# Substitutions in a minibinder against a thioredoxin family protein

The target is a thioredoxin family protein from Actinomycetes, and the sequence used here may represent only one domain of it. The site addressed by the binder is made of surface loops.

Target sequence: MDVELLVIAECPHTAAALELLRQALAELGVPGQPVRTTIITDDARARERDFPGSPTFLIDGVDPFGQPSQPAALACRLYDTPAGRRPIPDATRLRDALSAARRAHR

Starting minibinder, 75 residues long: SKVERENRAIAEILRPIFLEMFVANGDDVDKTWQQIVDLILKVLPDEKQLVQINEMHKFYRKVKKINRIIKKLNQ

Structure prediction before any mutation:
């Protein structure tokens, strides 16, 4: 399983996003799963990665919160959560996406 | 355009509020960031929220830079 976090420079949510990943991976019994953090530095890199804003979570190269028409942006991102719009995603939905990716690995 | 003027006007109101929060928080820019995002999400209509969060992120970066400069001058 490949886990990558994409952020813009000086994203104030990087620590919270890494903590969400750490907690989810620990709950799944894989607390040692490596997480790659990539800083998206310009609009060309944002377009190349289809980066919809910071932070973005990629699990095996797929954004579990991604929408097909979402434009690339070197910017902050908002997520729809059960508690309303938030700058980081719902913890349960992130954990479920990681769990599904683990099950798909052979 | 009207939307662009409204967005600039809102940002001009939020920047002094950010600075007031920053001073009240003892120059803790990350705590201030959390508070300004919470305010935006609570009081602004949905269509204004992301644009204002992005405006405040630009300001957050400037305040961080100025704060580093001021701390170096006080050494």
């Amino acid at each position: 399983m490949d886990v990558e976090l994409l952020v813009i420079a000086e994203c104030p949510h990087t620590a919270a996003a890494l903590e969400l990943l750490r907690q989810a991976l620990a709950e799944l019994g894989v607390p040692g799963q490596p997480v790659r953090t990539t800083i998206i530095t310009d609009d060309a890199r944002a377009r190349e990665r289809d980066f919809p804003g910071s932070p973005t979570f990629l699990i095996d190269g797929v954004d579990p919160f991604g929408q097909p028409s979402q434009p690339a942006a070197l910017a902050c991102r908002l997520y729809d959560t059960p508690a309303g719009r938030r700058p980081i995603p719902d913890a349960t939905r992130l954990r479920d996406a990681l769990s599904a990716a683990r099950r798909a690995h052979r | 355009s009207k939307v662009e003027r409204e967005n600039r006007a809102i940002a001009e109101i939020l920047r002094p509020i950010f600075l007031e929060m920053f001073v009240a928080n003892g120059d803790d820019v990350d705590k201030t960031w959390q508070q300004i995002v919470d305010l935006i999400l609570k009081v602004l209509p949905d269509e204004k929220q992301l644009v204002q969060i992005n405006e405040m992120h630009k300001f957050y970066r400037k305040v961080k830079k100025i704060n580093r400069i001021i701390k170096k001058l006080n050494q």

At the outset, the binder's second and third helices lay against three stretches of the target: Ile8 to His13, Ala75 to Leu78, and Arg85 to Pro87. Each round made one substitution in the best design so far and compared the variant with that design. All structures and effects described here come from computer predictions of the interface, and none was measured.

## Round 1: arginine in place of Trp33

Arginine was put in place of Trp33, in the binder's second helix. The tryptophan had rested against the target's Pro12, His13 and Cys76 and formed a hydrogen bond with His13.

The variant ranked far lower than the starting design, and no reliable binding arrangement emerged for it. A flexible, charged chain is probably a poor stand-in for an indole ring, which offers both a broad face for packing and an NH for hydrogen bonding.

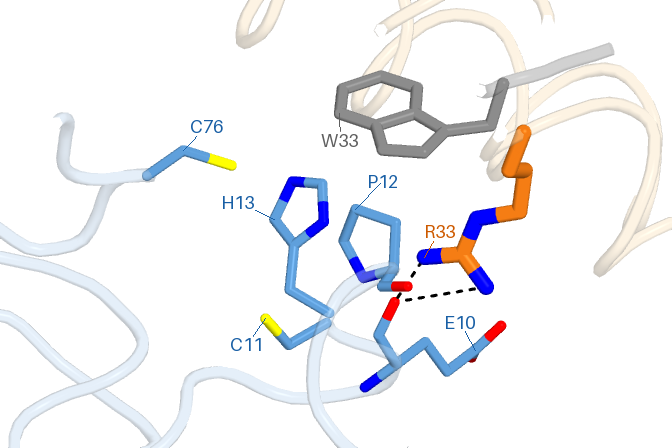
Arginine in place of Trp33 near the target's Glu10, Cys11, Pro12, His13 and Cys76, with the old side chain in gray, the new one in orange and target residues in blue. Throughout, dashed lines are the polar contacts of just the one model drawn; the discussion ignores those that don't recur across predictions.

## Round 2: serine in place of Asp46

In the third helix, serine was tried in place of Asp46, whose backbone was hydrogen-bonded to the target's Arg85.

Computed binding went down sharply, and the binder could not be placed on the target with confidence. Serine has the same backbone atoms, so the old contact does not explain the loss. Its small side chain may simply have offered the arginine too little.

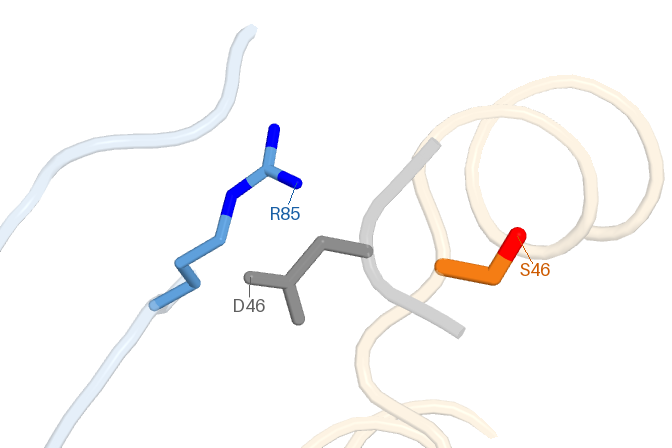
Serine in place of Asp46, overlaid on the earlier design's pose beside the target's Arg85.

## Round 3: tyrosine in place of His57

Tyrosine went in place of His57, a third-helix residue that touched the target's Ile8, Pro12 and Cys76 and made a hydrogen bond to the backbone of Glu10.

This design was expected to be a much weaker binder, and its position on the target was uncertain. The longer tyrosine probably could not fit the same space while putting a polar atom where the histidine's ring nitrogen had been.

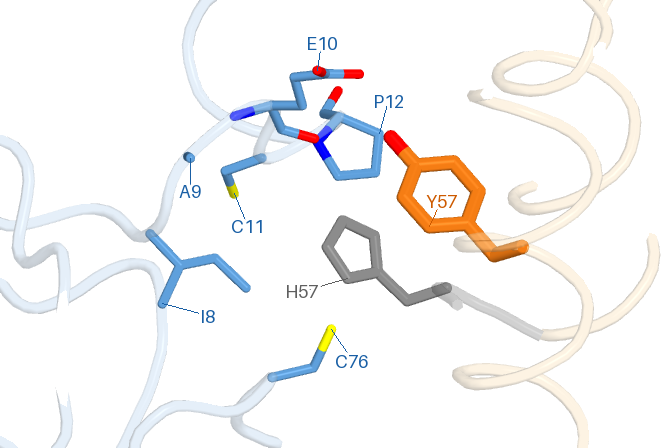
Tyrosine in place of His57, superimposed on the earlier pose with the target's Ile8 through Pro12 and Cys76.

## Round 4: valine in place of Leu41

The binder received valine in place of Leu41, which reached from the second helix to the target's Leu78 and Arg85.

The variant scored below the starting design. Val41 still met Arg85 but no longer touched Leu78, suggesting that a side chain one carbon shorter could not span the two.

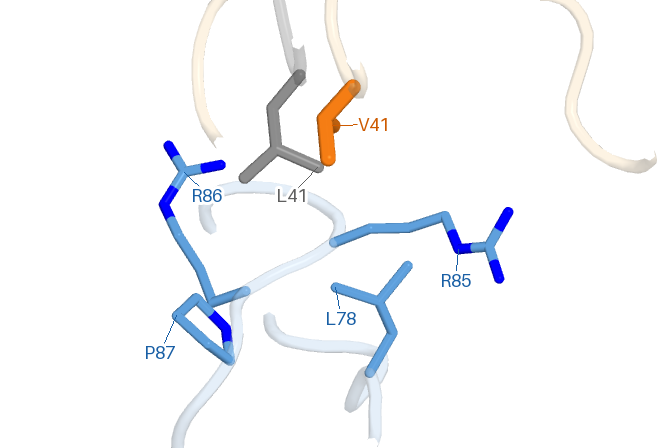
Valine in place of Leu41, shown with the target's Leu78, Arg85, Arg86 and Pro87.

## Round 5: valine in place of Tyr60

Farther along the third helix, valine stood in place of Tyr60, which had lain against the target's Pro12.

The substitution was predicted to impair binding severely. Val60 made no lasting contact with the target. Aromatic rings pack well against proline, and valine presumably lacked the reach and the flat surface to do the same.

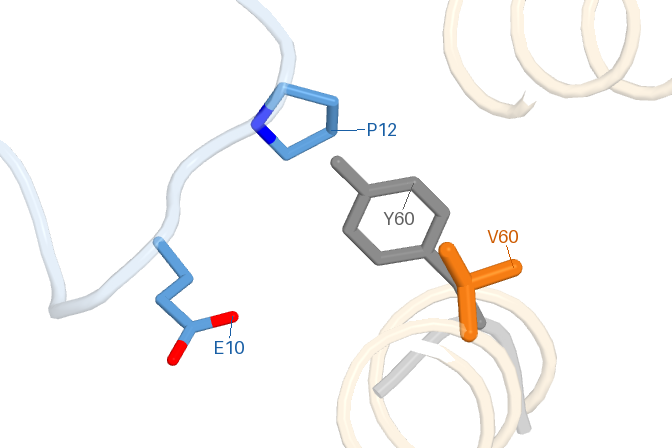
Valine in place of Tyr60 near the target's Glu10 and Pro12.

## Round 6: tyrosine in place of Asp46

This round put tyrosine in place of Asp46, the binder residue linked through its backbone to the target's Arg85.

Computed binding went up, and the variant became the best design so far. Tyr46 kept the backbone hydrogen bond and also packed against Arg85. An aromatic ring can lie along an arginine's chain or its flat charged end, which likely supplied contact surface that aspartate and serine could not.

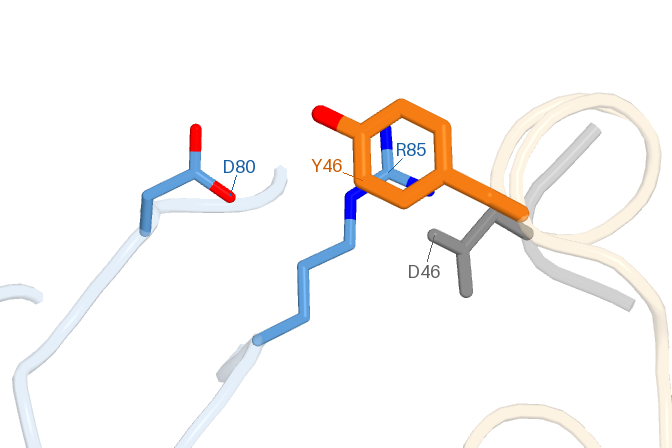
Tyrosine in place of Asp46, with the target's Asp80 and Arg85.

## Round 7: glutamate in place of Lys64

With Tyr46 carried forward, glutamate was introduced in place of Lys64. This third-helix lysine had formed a salt bridge with the target's Glu10.

The result ranked lower than the best design so far. Glu64 brought a negative charge close to Glu10, so an attraction had probably turned into a repulsion.

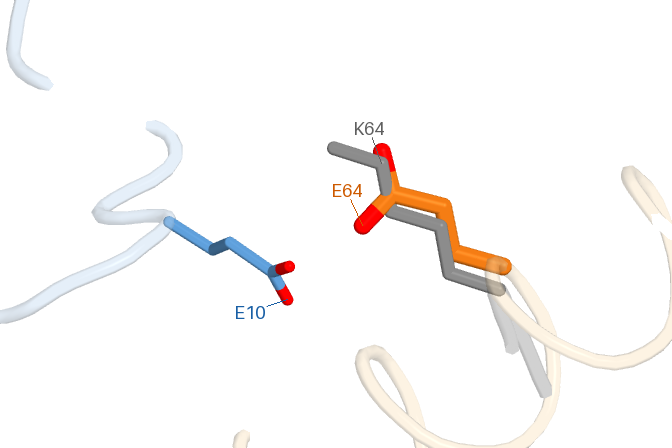
Glutamate in place of Lys64 beside the target's Glu10.

## Round 8: phenylalanine in place of Tyr46

Phenylalanine in place of Tyr46 removed only the hydroxyl from a residue that packed against the target's Arg85 and bonded to it through the backbone.

The variant was expected to be a weaker binder, so tyrosine stayed. Phe46 preserved both interactions, leaving the drop unexplained by the contacts. The hydroxyl may have suited the polar surroundings near the target's Asp80.

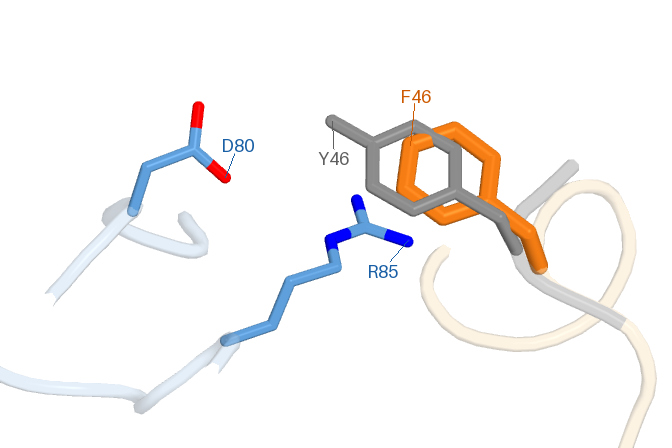
Phenylalanine in place of Tyr46, drawn with the target's Asp80 and Arg85.

## Round 9: tyrosine in place of Ile53

Tyrosine was placed in the third helix in place of Ile53, which sat against the target's Cys76 and Leu78.

The new design scored above the best design so far and replaced it. Tyr53 retained that packing and added a hydrogen bond to the target's His13, apparently because it combines a nonpolar ring with a far-reaching polar tip. Elsewhere, the binder's Tyr46 gained a hydrogen bond to Asp80, while its Lys64 lost the salt bridge with Glu10. That bridge was thus dispensable in the model, even though reversing the charge had been costly.

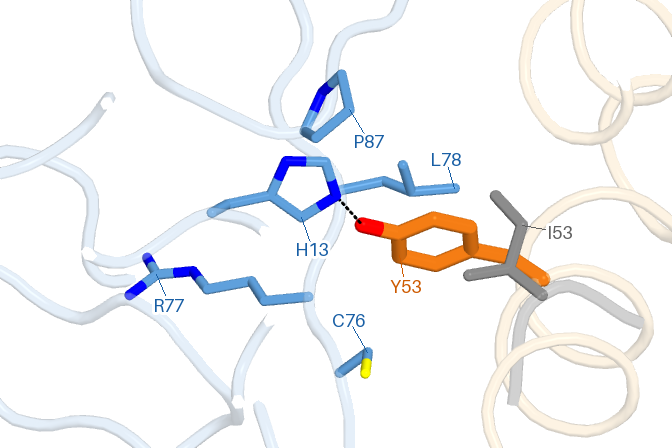
Tyrosine in place of Ile53 among the target's His13, Cys76, Arg77, Leu78 and Pro87.

## Round 10: valine in place of Arg61

The design with Tyr46 and Tyr53 next took valine in place of Arg61, a third-helix residue that only grazed the target's Ala9.

This was predicted to improve binding, and Val61 was carried forward. The valine packed against the target's Glu10, as did the binder's His57. Glutamate has nonpolar carbons beneath its charged tip, and a compact side chain may have settled against that residue more easily than the long, mobile arginine.

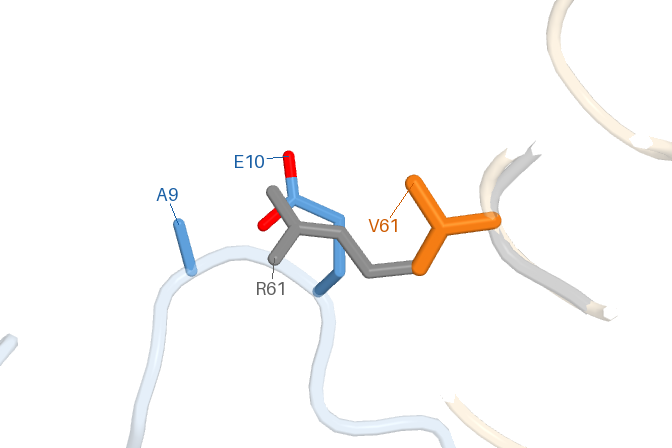
Valine in place of Arg61 next to the target's Ala9 and Glu10.

## Round 11: valine in place of Gln49

Valine was tested in place of Gln49, which extended from the third helix to form a hydrogen bond with the target's Arg85.

Computed binding went down steeply. Val49, whose side chain cannot form hydrogen bonds, merely brushed Leu78 and Arg85. The binder's Trp33 and Tyr46 lost their hydrogen bonds to His13 and Asp80, and its Leu41 came away from Leu78. New contacts, from the binder's Gln34 and Asp38 to Arg86 and from its Val37 to Leu78, did not compensate. Such widespread change suggests that the glutamine had helped hold the binder in register.

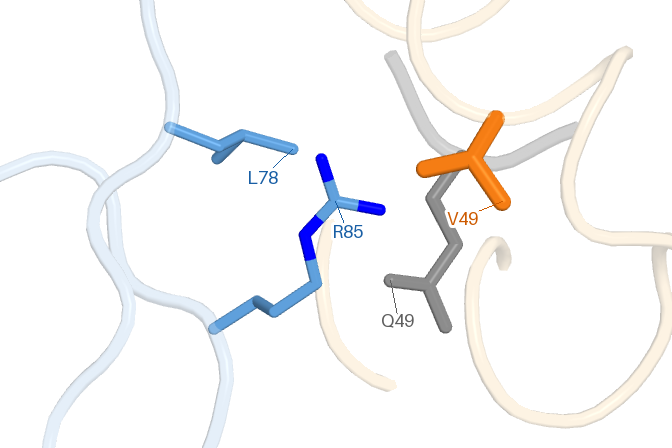
Valine in place of Gln49, with the target's Leu78 and Arg85.

## Round 12: tyrosine in place of Leu41

Back in the second helix, tyrosine went in place of Leu41, which bridged the target's Leu78 and Arg85.

The variant ranked far lower than the best design so far. Tyr41 lay against Arg86 instead, and the binder's Gln49 lost its hydrogen bond to Arg85. The ring was probably too bulky for the space leucine had filled.

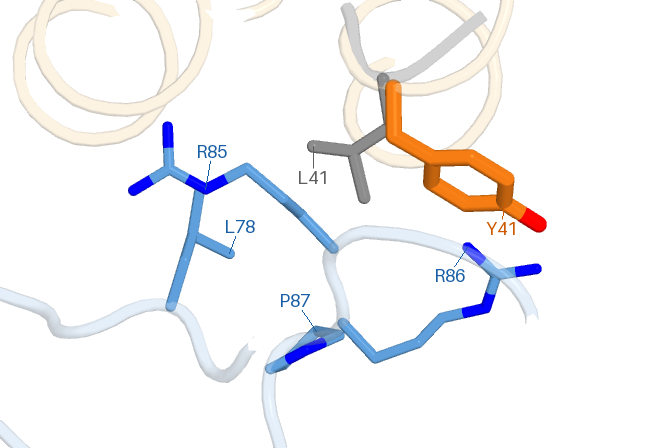
Tyrosine in place of Leu41 near the target's Leu78, Arg85, Arg86 and Pro87.

## Round 13: methionine in place of Leu50

Methionine was substituted in place of Leu50, a third-helix residue in contact with the target's Leu78.

The design was expected to be a weaker binder. Met50 still touched Leu78, although the binder's Tyr46 stopped packing against Asp80. The contacts offer only a partial explanation, but the unbranched, more flexible methionine may have seated this end of the helix less firmly.

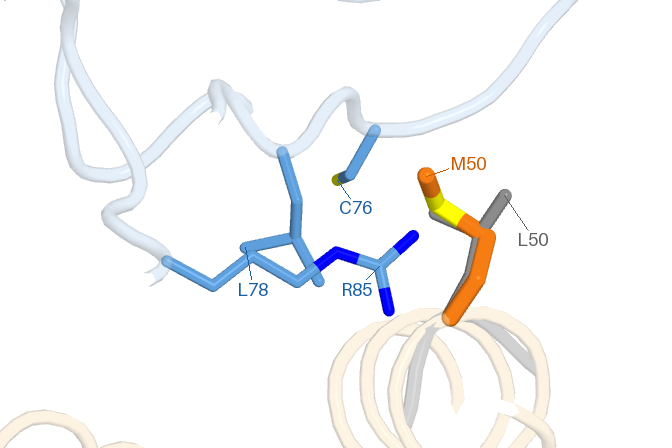
Methionine in place of Leu50, shown with the target's Cys76, Leu78 and Arg85.

## Round 14: glutamine in place of Tyr53

The binder was given glutamine in place of Tyr53, which covered the target's Cys76 and Leu78 and made a hydrogen bond to His13.

It scored far below the best design so far. Gln53 still touched Cys76 and Leu78, but its hydrogen bond went to the backbone of Arg77 rather than to His13. The binder's Leu50 gained contact with Arg77 and its His57 with Ile8, while packing was lost between Tyr46 and the target's Asp80 and between His57 and the target's Glu10. Polarity alone seemed insufficient without the ring's bulk and reach.

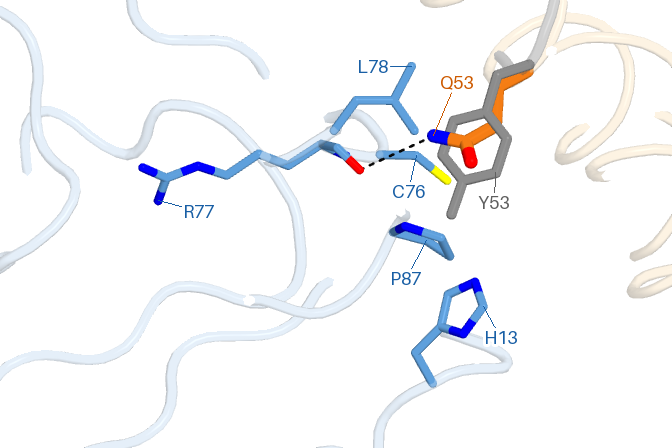
Glutamine in place of Tyr53 among the target's His13, Cys76, Arg77, Leu78 and Pro87.

## Round 15: phenylalanine in place of Tyr53

Phenylalanine in place of Tyr53 kept the ring that lay on the target's Cys76 and Leu78 and removed the hydroxyl directed at His13.

The substitution was predicted to impair binding. Phe53 packed against Cys76, Leu78 and Pro87, and the binder's His57 gained contact with Ile8, but the hydrogen bond from position 53 to His13 was gone. Since the loss was smaller than with glutamine, both the ring and the hydroxyl appeared to contribute.

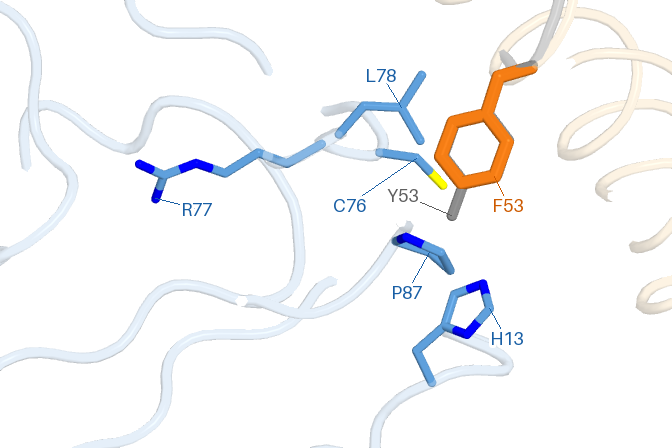
Phenylalanine in place of Tyr53, drawn with the target's His13, Cys76, Arg77, Leu78 and Pro87.

## Round 16: serine in place of Leu41

Serine was put in place of Leu41, the second-helix partner of the target's Leu78 and Arg85.

Computed binding went down by a wide margin. Ser41 scarcely reached Arg85, the binder's Gln49 lost its hydrogen bond to that arginine, and its Tyr46 no longer packed against Asp80. The binder's Val37 picked up a contact with the target's Pro87. Valine, tyrosine and serine had all lost touch with Leu78, pointing to a need for a nonpolar side chain of leucine's size and shape.

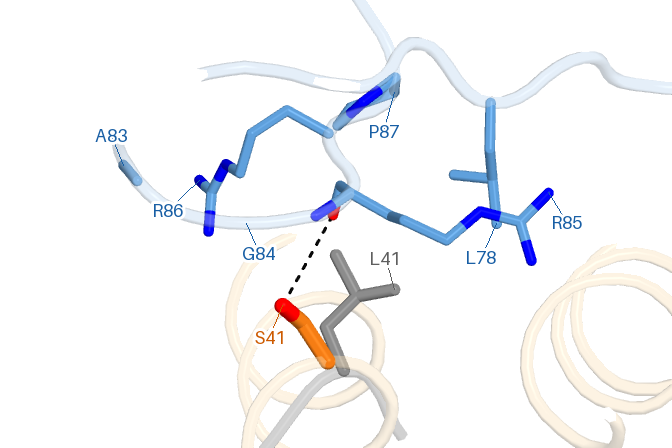
Serine in place of Leu41, with the target's Leu78 and Ala83 through Pro87.

## Round 17: glutamate in place of Gln49

Glutamate in place of Gln49 put a negative charge on the binder residue that was hydrogen-bonded to the target's Arg85.

The variant was expected to be a much weaker binder. Glu49 packed against Arg85 and formed a salt bridge with it, yet the binder's Tyr46 lost both its hydrogen bond and its packing with Asp80. The added charge may have been unfavorable so near the acidic Asp80. Valine at this position had also broken that hydrogen bond, so the neutral amide may have supported the surrounding arrangement.

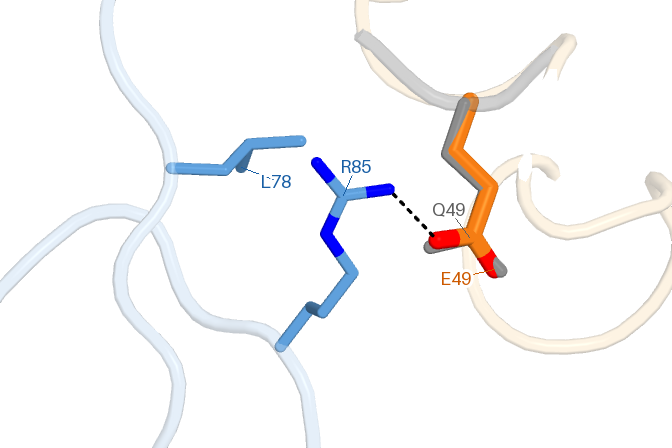
Glutamate in place of Gln49 beside the target's Leu78 and Arg85.

## Round 18: aspartate in place of Asn54

Aspartate was tried in place of Asn54, a third-helix residue that packed against the target's Cys76 and formed a hydrogen bond with its backbone.

This design ranked far lower than the best design so far. Asp54 made only glancing contact with Ala75 and Cys76, and the binder's Tyr46 and His57 lost their packing against Asp80 and Glu10, respectively. Asparagine can donate a hydrogen bond to a backbone carbonyl, whereas charged aspartate cannot, which probably accounts for the loss.

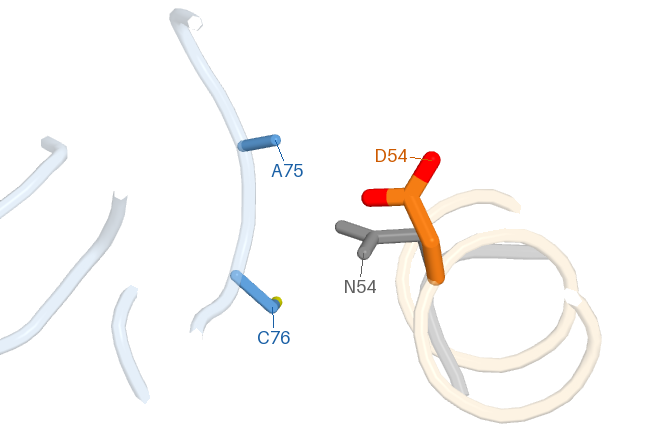
Aspartate in place of Asn54 near the target's Ala75 and Cys76.

## The resulting design

The best design overall was the one from round 10, with tyrosine in place of Asp46, tyrosine in place of Ile53 and valine in place of Arg61. It ranked far higher than the starting design, and its interface was predicted with confidence.

Final sequence: SKVERENRAIAEILRPIFLEMFVANGDDVDKTWQQIVDLILKVLPYEKQLVQYNEMHKFYVKVKKINRIIKKLNQ

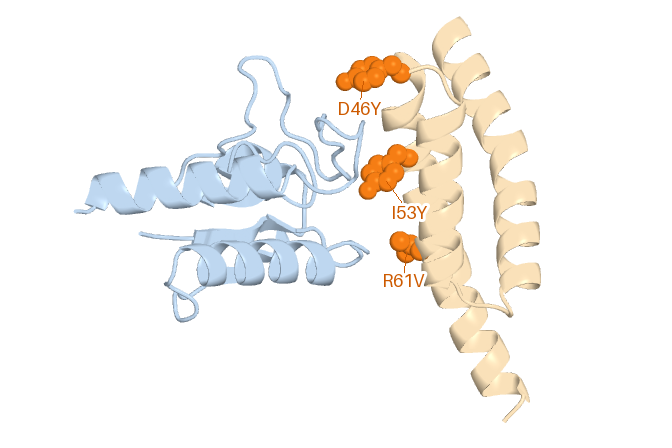
The whole final complex, with the target in pale blue, the binder in pale orange and the side chains that differ from the start as orange spheres.

## What this target wants from a binder

Around the target's Pro12 and His13, the predictions favored aromatic side chains: Trp33 against both residues, Tyr60 against the proline, and Tyr53 reaching His13 with its hydroxyl while covering Cys76 and Leu78. They also favored precisely sized hydrogen-bond donors facing the exposed loop backbone, with the binder's His57 at Glu10 and its Asn54 at Cys76. Compact Val61 suited the flank of the target's Glu10.

Around the target's Leu78, Asp80 and Arg85, the preferred set was leucine at binder positions 41 and 50, neutral glutamine at 49, and tyrosine at 46, which engaged both charged residues.

The predictions argued against acidic side chains at binder positions 49, 54 and 64, against removing the hydroxyl of Tyr46 or Tyr53, and against shrinking or enlarging Leu41. They favored keeping the network of packing and hydrogen bonds intact, even over gaining a new salt bridge.